Tuning a nanobody against an archaeal cofactor biosynthesis protein

The surface this nanobody covers is made of a helix bearing both oily and polar side chains, the end of a second helix, and the loops and strand edges beside them. It belongs to a dinitrogenase iron-molybdenum cofactor biosynthesis protein from a Candidatus Lokiarchaeota archaeon. All structures here are computed rather than measured, and each change in binding is a model's estimate of how good the interface is.

Target sequence: MRKIIAIPANGPDLSDTISEHFGHCNYYLGVQINEDQTFEKTFSIQNNGHTGCMEPVMNLINKSVTEVIVGGIGGRPYMGFIQLGIPLNQGIVGRTVRENVELFINGKLTPLKDASCGGDPTHTHN

Starting nanobody: QVQLQESGGGLVQAGGSLRLTCALSERPSSFILLGWFRQPPGKEREFVASLITIGDSLHYTDSVKGRFTISRDNAENTLYLQMNSLKTEDTAVYYCAAYRLIRGSRSGREDYWGQGTQVTVSS

Here is the predicted structure of the unmutated complex.
Amino acid sequence: MRKIIAIPANGPDLSDTISEHFGHCNYYLGVQINEDQTFEKTFSIQNNGHTGCMEPVMNLINKSVTEVIVGGIGGRPYMGFIQLGIPLNQGIVGRTVRENVELFINGKLTPLKDASCGGDPTHTHN
Amino acid sequence: QVQLQESGGGLVQAGGSLRLTCALSERPSSFILLGWFRQPPGKEREFVASLITIGDSLHYTDSVKGRFTISRDNAENTLYLQMNSLKTEDTAVYYCAAYRLIRGSRSGREDYWGQGTQVTVSS
Repeated sequence: MRKIIAIPANGPDLSDTISEHFGHCNYYLGVQINEDQTFEKTFSIQNNGHTGCMEPVMNLINKSVTEVIVGGIGGRPYMGFIQLGIPLNQGIVGRTVRENVELFINGKLTPLKDASCGGDPTHTHN
Repeated sequence: QVQLQESGGGLVQAGGSLRLTCALSERPSSFILLGWFRQPPGKEREFVASLITIGDSLHYTDSVKGRFTISRDNAENTLYLQMNSLKTEDTAVYYCAAYRLIRGSRSGREDYWGQGTQVTVSS
């Protein structure tokens, strides 16, 4: 079965690094993985600063995304993907989209089991 | 076989209202997500509204919040989109969609789409 992997990224190309954030990335890239384990970019969605946490999730559903690789993800979009049955995989920040897809294909990325909130611990003061 | 059919589209003046109907061949509660998407002329299909059936969680794209309402009727096997205060930028082919998970599959799901219904909003 073909897999379509979504990856939040800092630029529109496979050579760009993955984003540390799902909601505040510059782009969402789509990569199709073929049966022979070759892959190619199939879409690039520029992030225009949407205010809703679920809009990016639904846009990826619209693109038939089957799994996601993230550098980090907030609790609400995390729960959205879990509820919709879309597996999440922990990507390696500092590496390119291409490198992360290769790691995914080779079974080297860990499934994400909890939201990785990049939130500031001091936000709970108020 | 799951089938979805949209109806209720048409020509309407800006400021007007339309109600889209999606007839489903199964109960809406048998799906994990029900949604409306649209394809404006010359553009890619985009998200409009969704209902995640667990907890009846509703989500809308920002441009339609306060104007559009998604709802369902399980007894009639129907999904609705009530569209009020229509604008010319709402002109598009509207599609209903339904998803459910393949039992025992980590990433498998069944995606069902309707054929679309045209909505044209004139100034």

Residues are numbered sequentially along each chain, not by an antibody scheme. At the start, the nanobody's I32 and L33 in CDR1, F47 in the framework, and S50 and I52 in CDR2 gather around the target's M58 and L84. Framework residues make polar contacts with the target's E55, N62 and K63, while CDR3 runs past its I61, V65, E67, G85 and P87. Every substitution is in the nanobody, and each mutant is built on and compared with the baseline, the best design so far.

The first mutant pairs I32L in CDR1 with I52Q in CDR2, and predicted affinity decreases. Both isoleucines lie against the target's L84, and I52 also touches M58. The replacements turn to the target's Q83 instead, leucine by packing and glutamine by a hydrogen bond. Some CDR3 contacts also disappear. A polar bond may be poor payment for uncovering hydrophobic surface, though either substitution could be responsible.

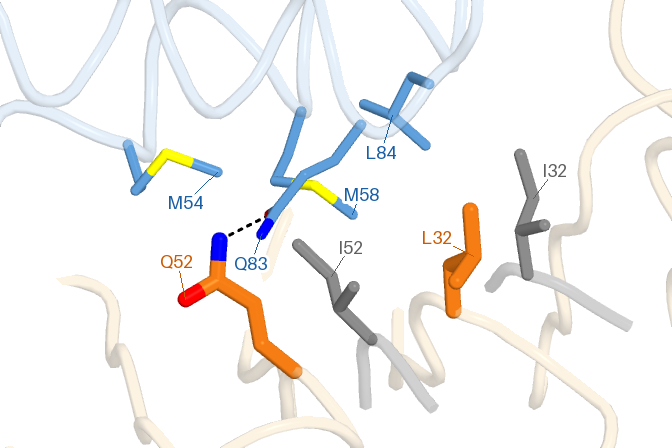
I52Q and I32L near the target's M54, M58, Q83 and L84, with old side chains gray, new ones orange and target residues blue. These views use one predicted model apiece and draw its polar contacts as dashes; only those that persist from model to model count as bonds in the text.

Combining I32V in CDR1 with R109I in CDR3 sharply decreases predicted affinity. The model cannot place this mutant reliably, so only the old contacts offer clues. Valine shortens a side chain that rests on the target's L84, and isoleucine cannot reproduce the hydrogen bond from arginine's side chain to the backbone of the target's V65.

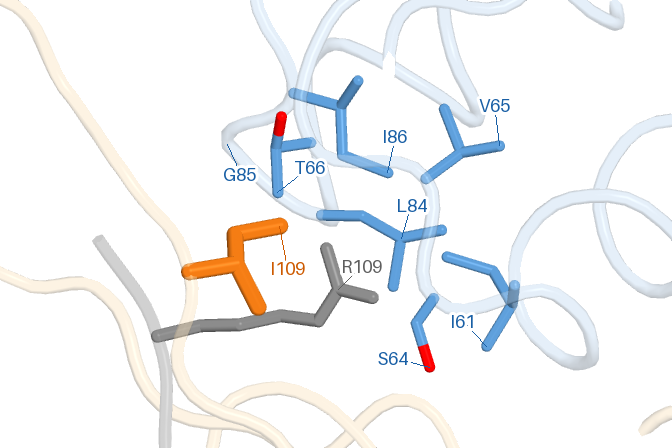
R109I beside the target's I61, S64, V65, T66 and L84 to I86.

With I32N and L33S, neighbors in CDR1, predicted affinity falls steeply, and no dependable binding arrangement emerges. The original pair covers the target's L84, with L33 also reaching M58. Asparagine and serine are polar, and probably make a poor cover for that oily patch.

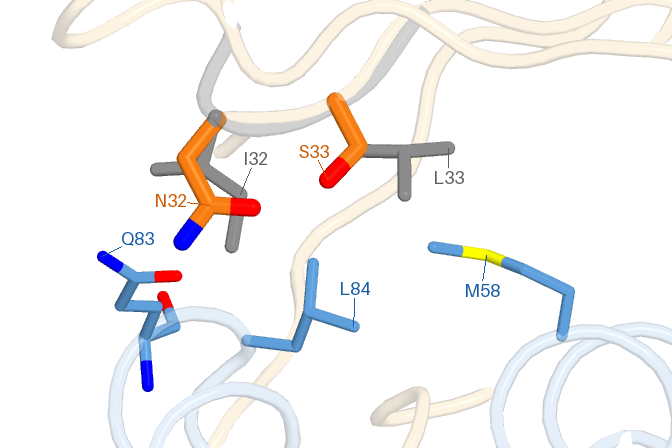
L33S and I32N, laid onto the earlier design's pose, with the target's M58, Q83 and L84.

L33M in CDR1 together with R106Y in CDR3 lowers predicted affinity. Methionine keeps leucine's contacts with the target's M58 and L84. Tyrosine still meets the target's P87 and adds G85, but gives up arginine's salt bridge to E67. Meanwhile the nanobody's I52 leaves M58, and its S107 leaves E67 and P87. This pair cannot show which loss matters.

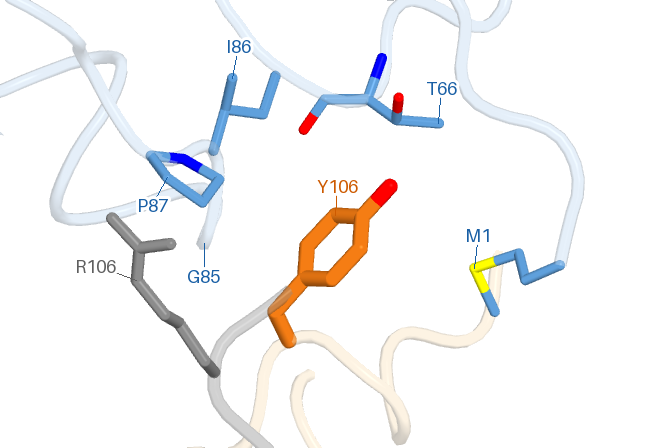
R106Y with the target's M1, T66, G85, I86 and P87, the old binder laid onto the new pose.

R106E reverses the charge at that CDR3 position, and predicted affinity is essentially unchanged. The salt bridge to the target's E67 and the packing on P87 both vanish, and glutamate finds no lasting partner. The bridge therefore seems dispensable, as solvent-exposed ones often are. The baseline keeps its arginine.

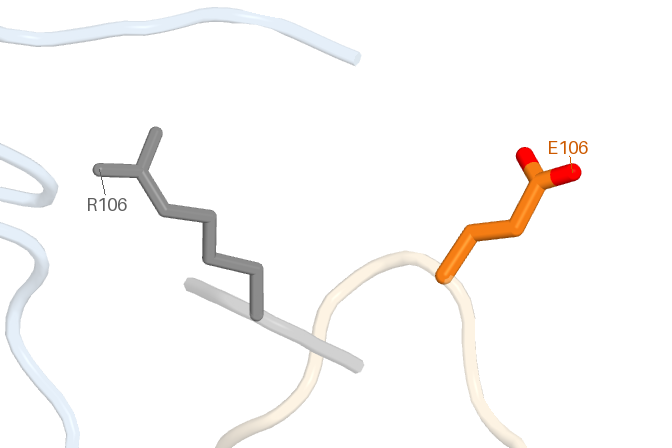
R106E, with the old binder laid onto the new pose.

The single CDR3 substitution L101Y decreases predicted affinity. Tyrosine rests on the target's G85 as leucine does, and adds hydrogen bonds to the backbone of L84 and G85. The nanobody's R106 loses its salt bridge and S107 its packing, but similar losses were tolerated with R106E, so the contacts do not explain the result well. A rigid ring may fit awkwardly here.

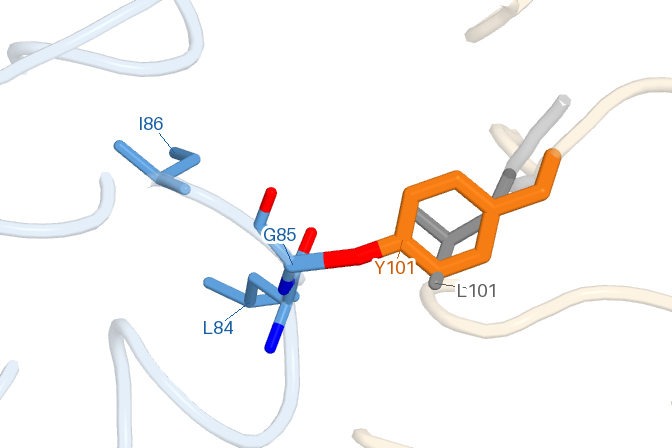
L101Y against the target's L84, G85 and I86.

For S50L in CDR2, predicted affinity holds about level. Serine touches the target's M58, and the larger leucine reaches M54 as well. However, the nanobody's L33 and I52 lose M58, and I32 moves from L84 to Q83. Packing appears to be redistributed without net gain, and serine stays.

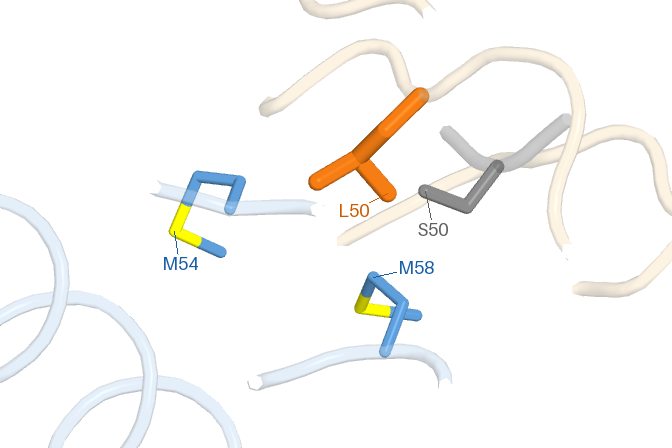
S50L next to the target's M54 and M58.

S105V in CDR3 increases predicted affinity. Neither serine nor valine makes a persistent contact with the target, so the contacts give no explanation. Branched valine might restrict the loop in a useful way. This mutant becomes the baseline.

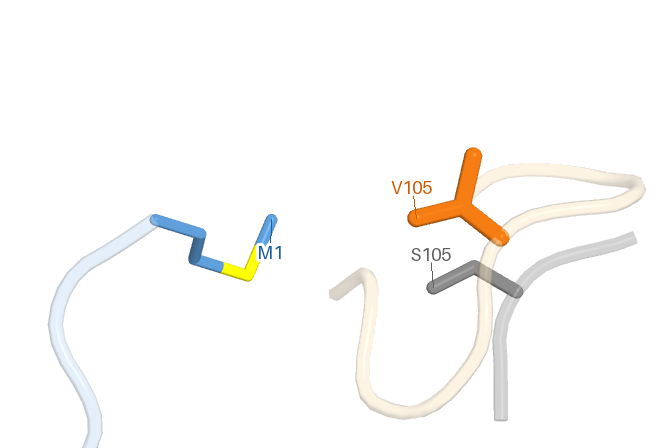
S105V and the target's M1.

When L33V in CDR1 joins Y99K and S107Y in CDR3, predicted affinity drops heavily, and the model settles on no trustworthy complex. Valine shortens the side chain covering the target's M58 and L84. Lysine puts a charge where a ring lay on the target's I61, and tyrosine adds bulk where serine met P87. Any of these could do harm.

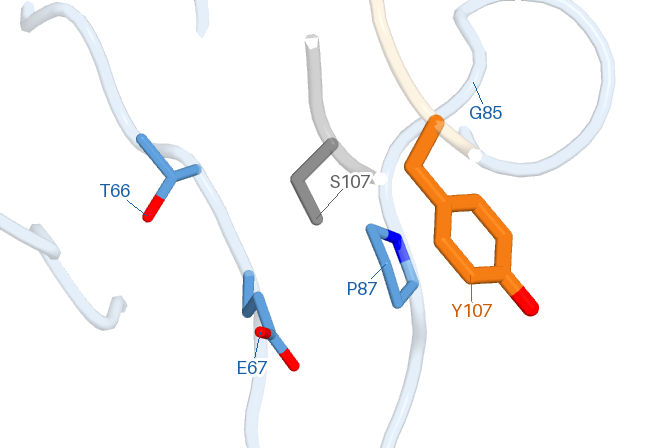
S107Y among the target's T66, E67, G85 and P87.

Another mutant carries I54F in CDR2 with Y99W and L101F in CDR3, and its predicted affinity decreases. The nanobody's I54 only grazes the target's Q83, and phenylalanine there finds no stable contact. Tryptophan stays on the target's I61, while F101 extends from G85 to L84. Elsewhere, the nanobody's I52 loses M58 and R106 loses P87, so the larger rings may be displacing other parts of the interface.

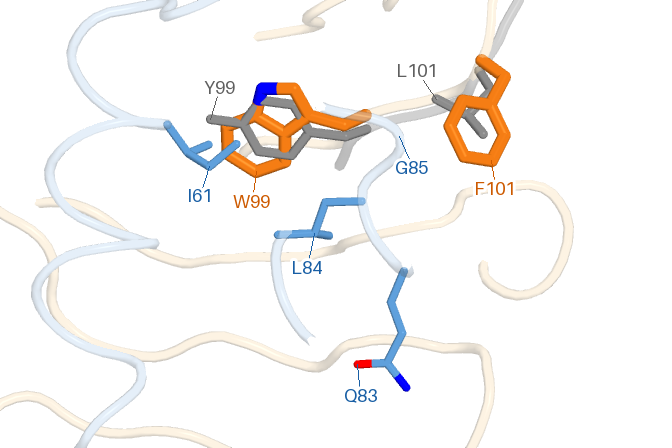
L101F and Y99W with the target's I61, Q83, L84 and G85.

S50N and I54P in CDR2, made with V105A in CDR3, bring a large decrease in predicted affinity. The complex is too uncertain to read new contacts from. Asparagine puts a larger polar group by the target's M58, proline may distort CDR2, and alanine removes the valine that helped earlier. Their effects cannot be separated.

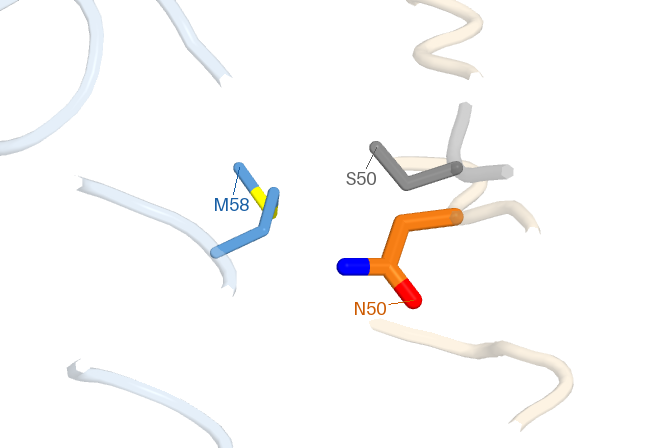
S50N beside the target's M58.

Y99F and R103P, both in CDR3, raise predicted affinity. Phenylalanine keeps tyrosine's packing on the target's I61, which suggests the hydroxyl is unnecessary. Position 103 has no regular target contact before or after, but the nanobody's S107 gains a hydrogen bond to the backbone of the target's T66. Proline may steady the loop, though the credit belongs to the pair. Both enter the baseline.

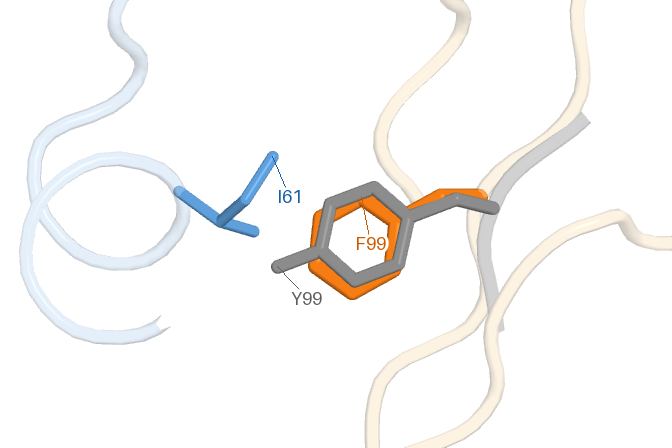
Y99F against the target's I61.

Putting I32S in CDR1 alongside L101I and R106L in CDR3 reduces predicted affinity. Serine gives up the target's L84 and only brushes Q83. I101 spreads from G85 onto Q83 and L84, while L106 loses arginine's hold on E67 and P87. The nanobody's I52 also leaves M58, and S107 loses its bond to T66. Since R106E was tolerated, weaker cover of the hydrophobic patch is a plausible cause.

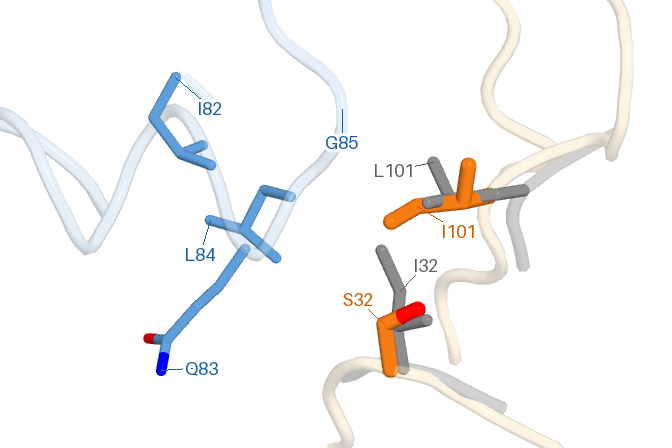
L101I and I32S near the target's I82, Q83, L84 and G85.

Predicted affinity decreases with I52L in CDR2 and S107L in CDR3. Although it is an isomer of isoleucine, L52 loses the target's M58 and merely skims M54, Q83 and L84. L107 lies against the target's E67 and P87, but gives up serine's packing and hydrogen bond at T66. Side-chain shape may matter at either site.

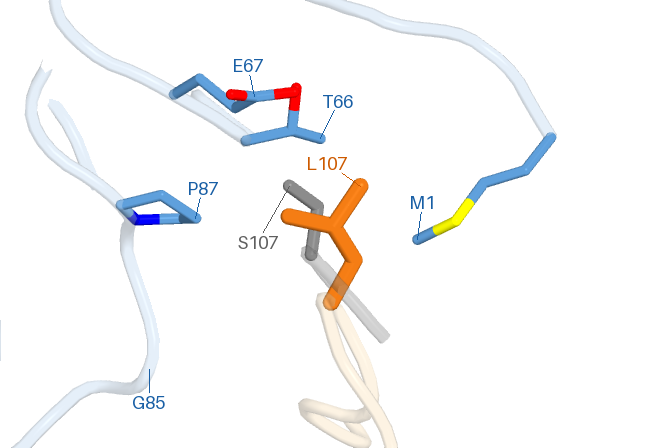
S107L with the target's M1, T66, E67, G85 and P87.

L101R, S107G and D111E, all in CDR3, together increase predicted affinity. Arginine keeps leucine's contact with the target's G85. Glycine surrenders the hydrogen bond to T66 and scarcely touches the target, while neighboring R106 now packs against the target's E67. D111 hardly reaches the target's S64, but the longer glutamate packs on it and forms a hydrogen bond. That added reach may help, though no substitution is isolated. All three are carried forward.

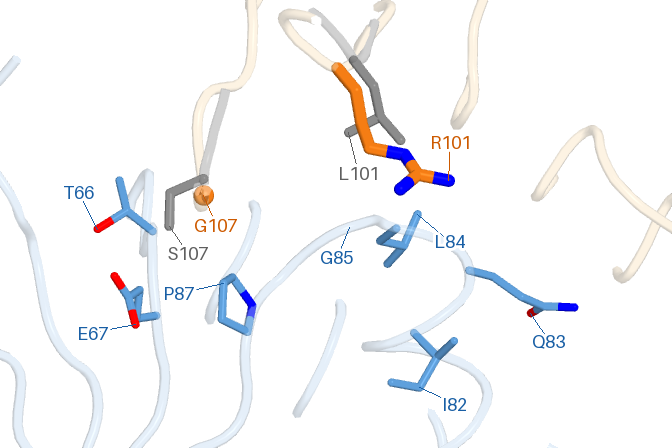
S107G and L101R with the target's T66, E67, I82 to G85 and P87.

This mutant is the best design overall. It carries Y99F, L101R, R103P, S105V, S107G and D111E, all in CDR3, and its predicted affinity is far above that of the starting nanobody, with a confidently modelled interface.

Final nanobody: QVQLQESGGGLVQAGGSLRLTCALSERPSSFILLGWFRQPPGKEREFVASLITIGDSLHYTDSVKGRFTISRDNAENTLYLQMNSLKTEDTAVYYCAAFRRIPGVRGGREEYWGQGTQVTVSS

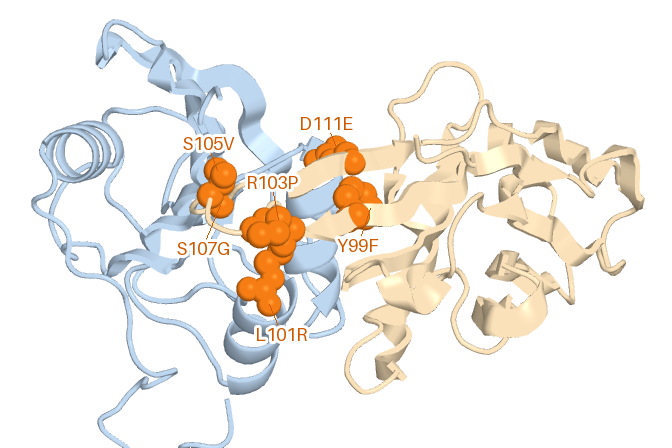
The whole final complex, with the target pale blue, the nanobody pale orange and side chains that differ from the start as orange spheres.

The predictions favor a binder that covers the target's M58 and L84 with aliphatic side chains, as the nanobody's I32, L33 and I52 do. Every mutant altering these fares worse, though always with more than one substitution present. They also favor phenylalanine at nanobody position 99 against the target's I61, and polar partners for its S64 and V65 backbone, supplied by E111 and R109. The framework's E44, R45 and T61 keep their bonds to the target's K63, N62 and E55, but their importance is untested.

Within CDR3, the predictions favor valine at 105 and, as parts of combinations, proline at 103, flexible arginine at 101 and glycine at 107. The salt bridge to the target's E67 appears optional. They suggest avoiding polar replacements over the hydrophobic patch, aromatic rings at 101 and bulk at 107, and they show that a new contact alone does not guarantee higher predicted affinity.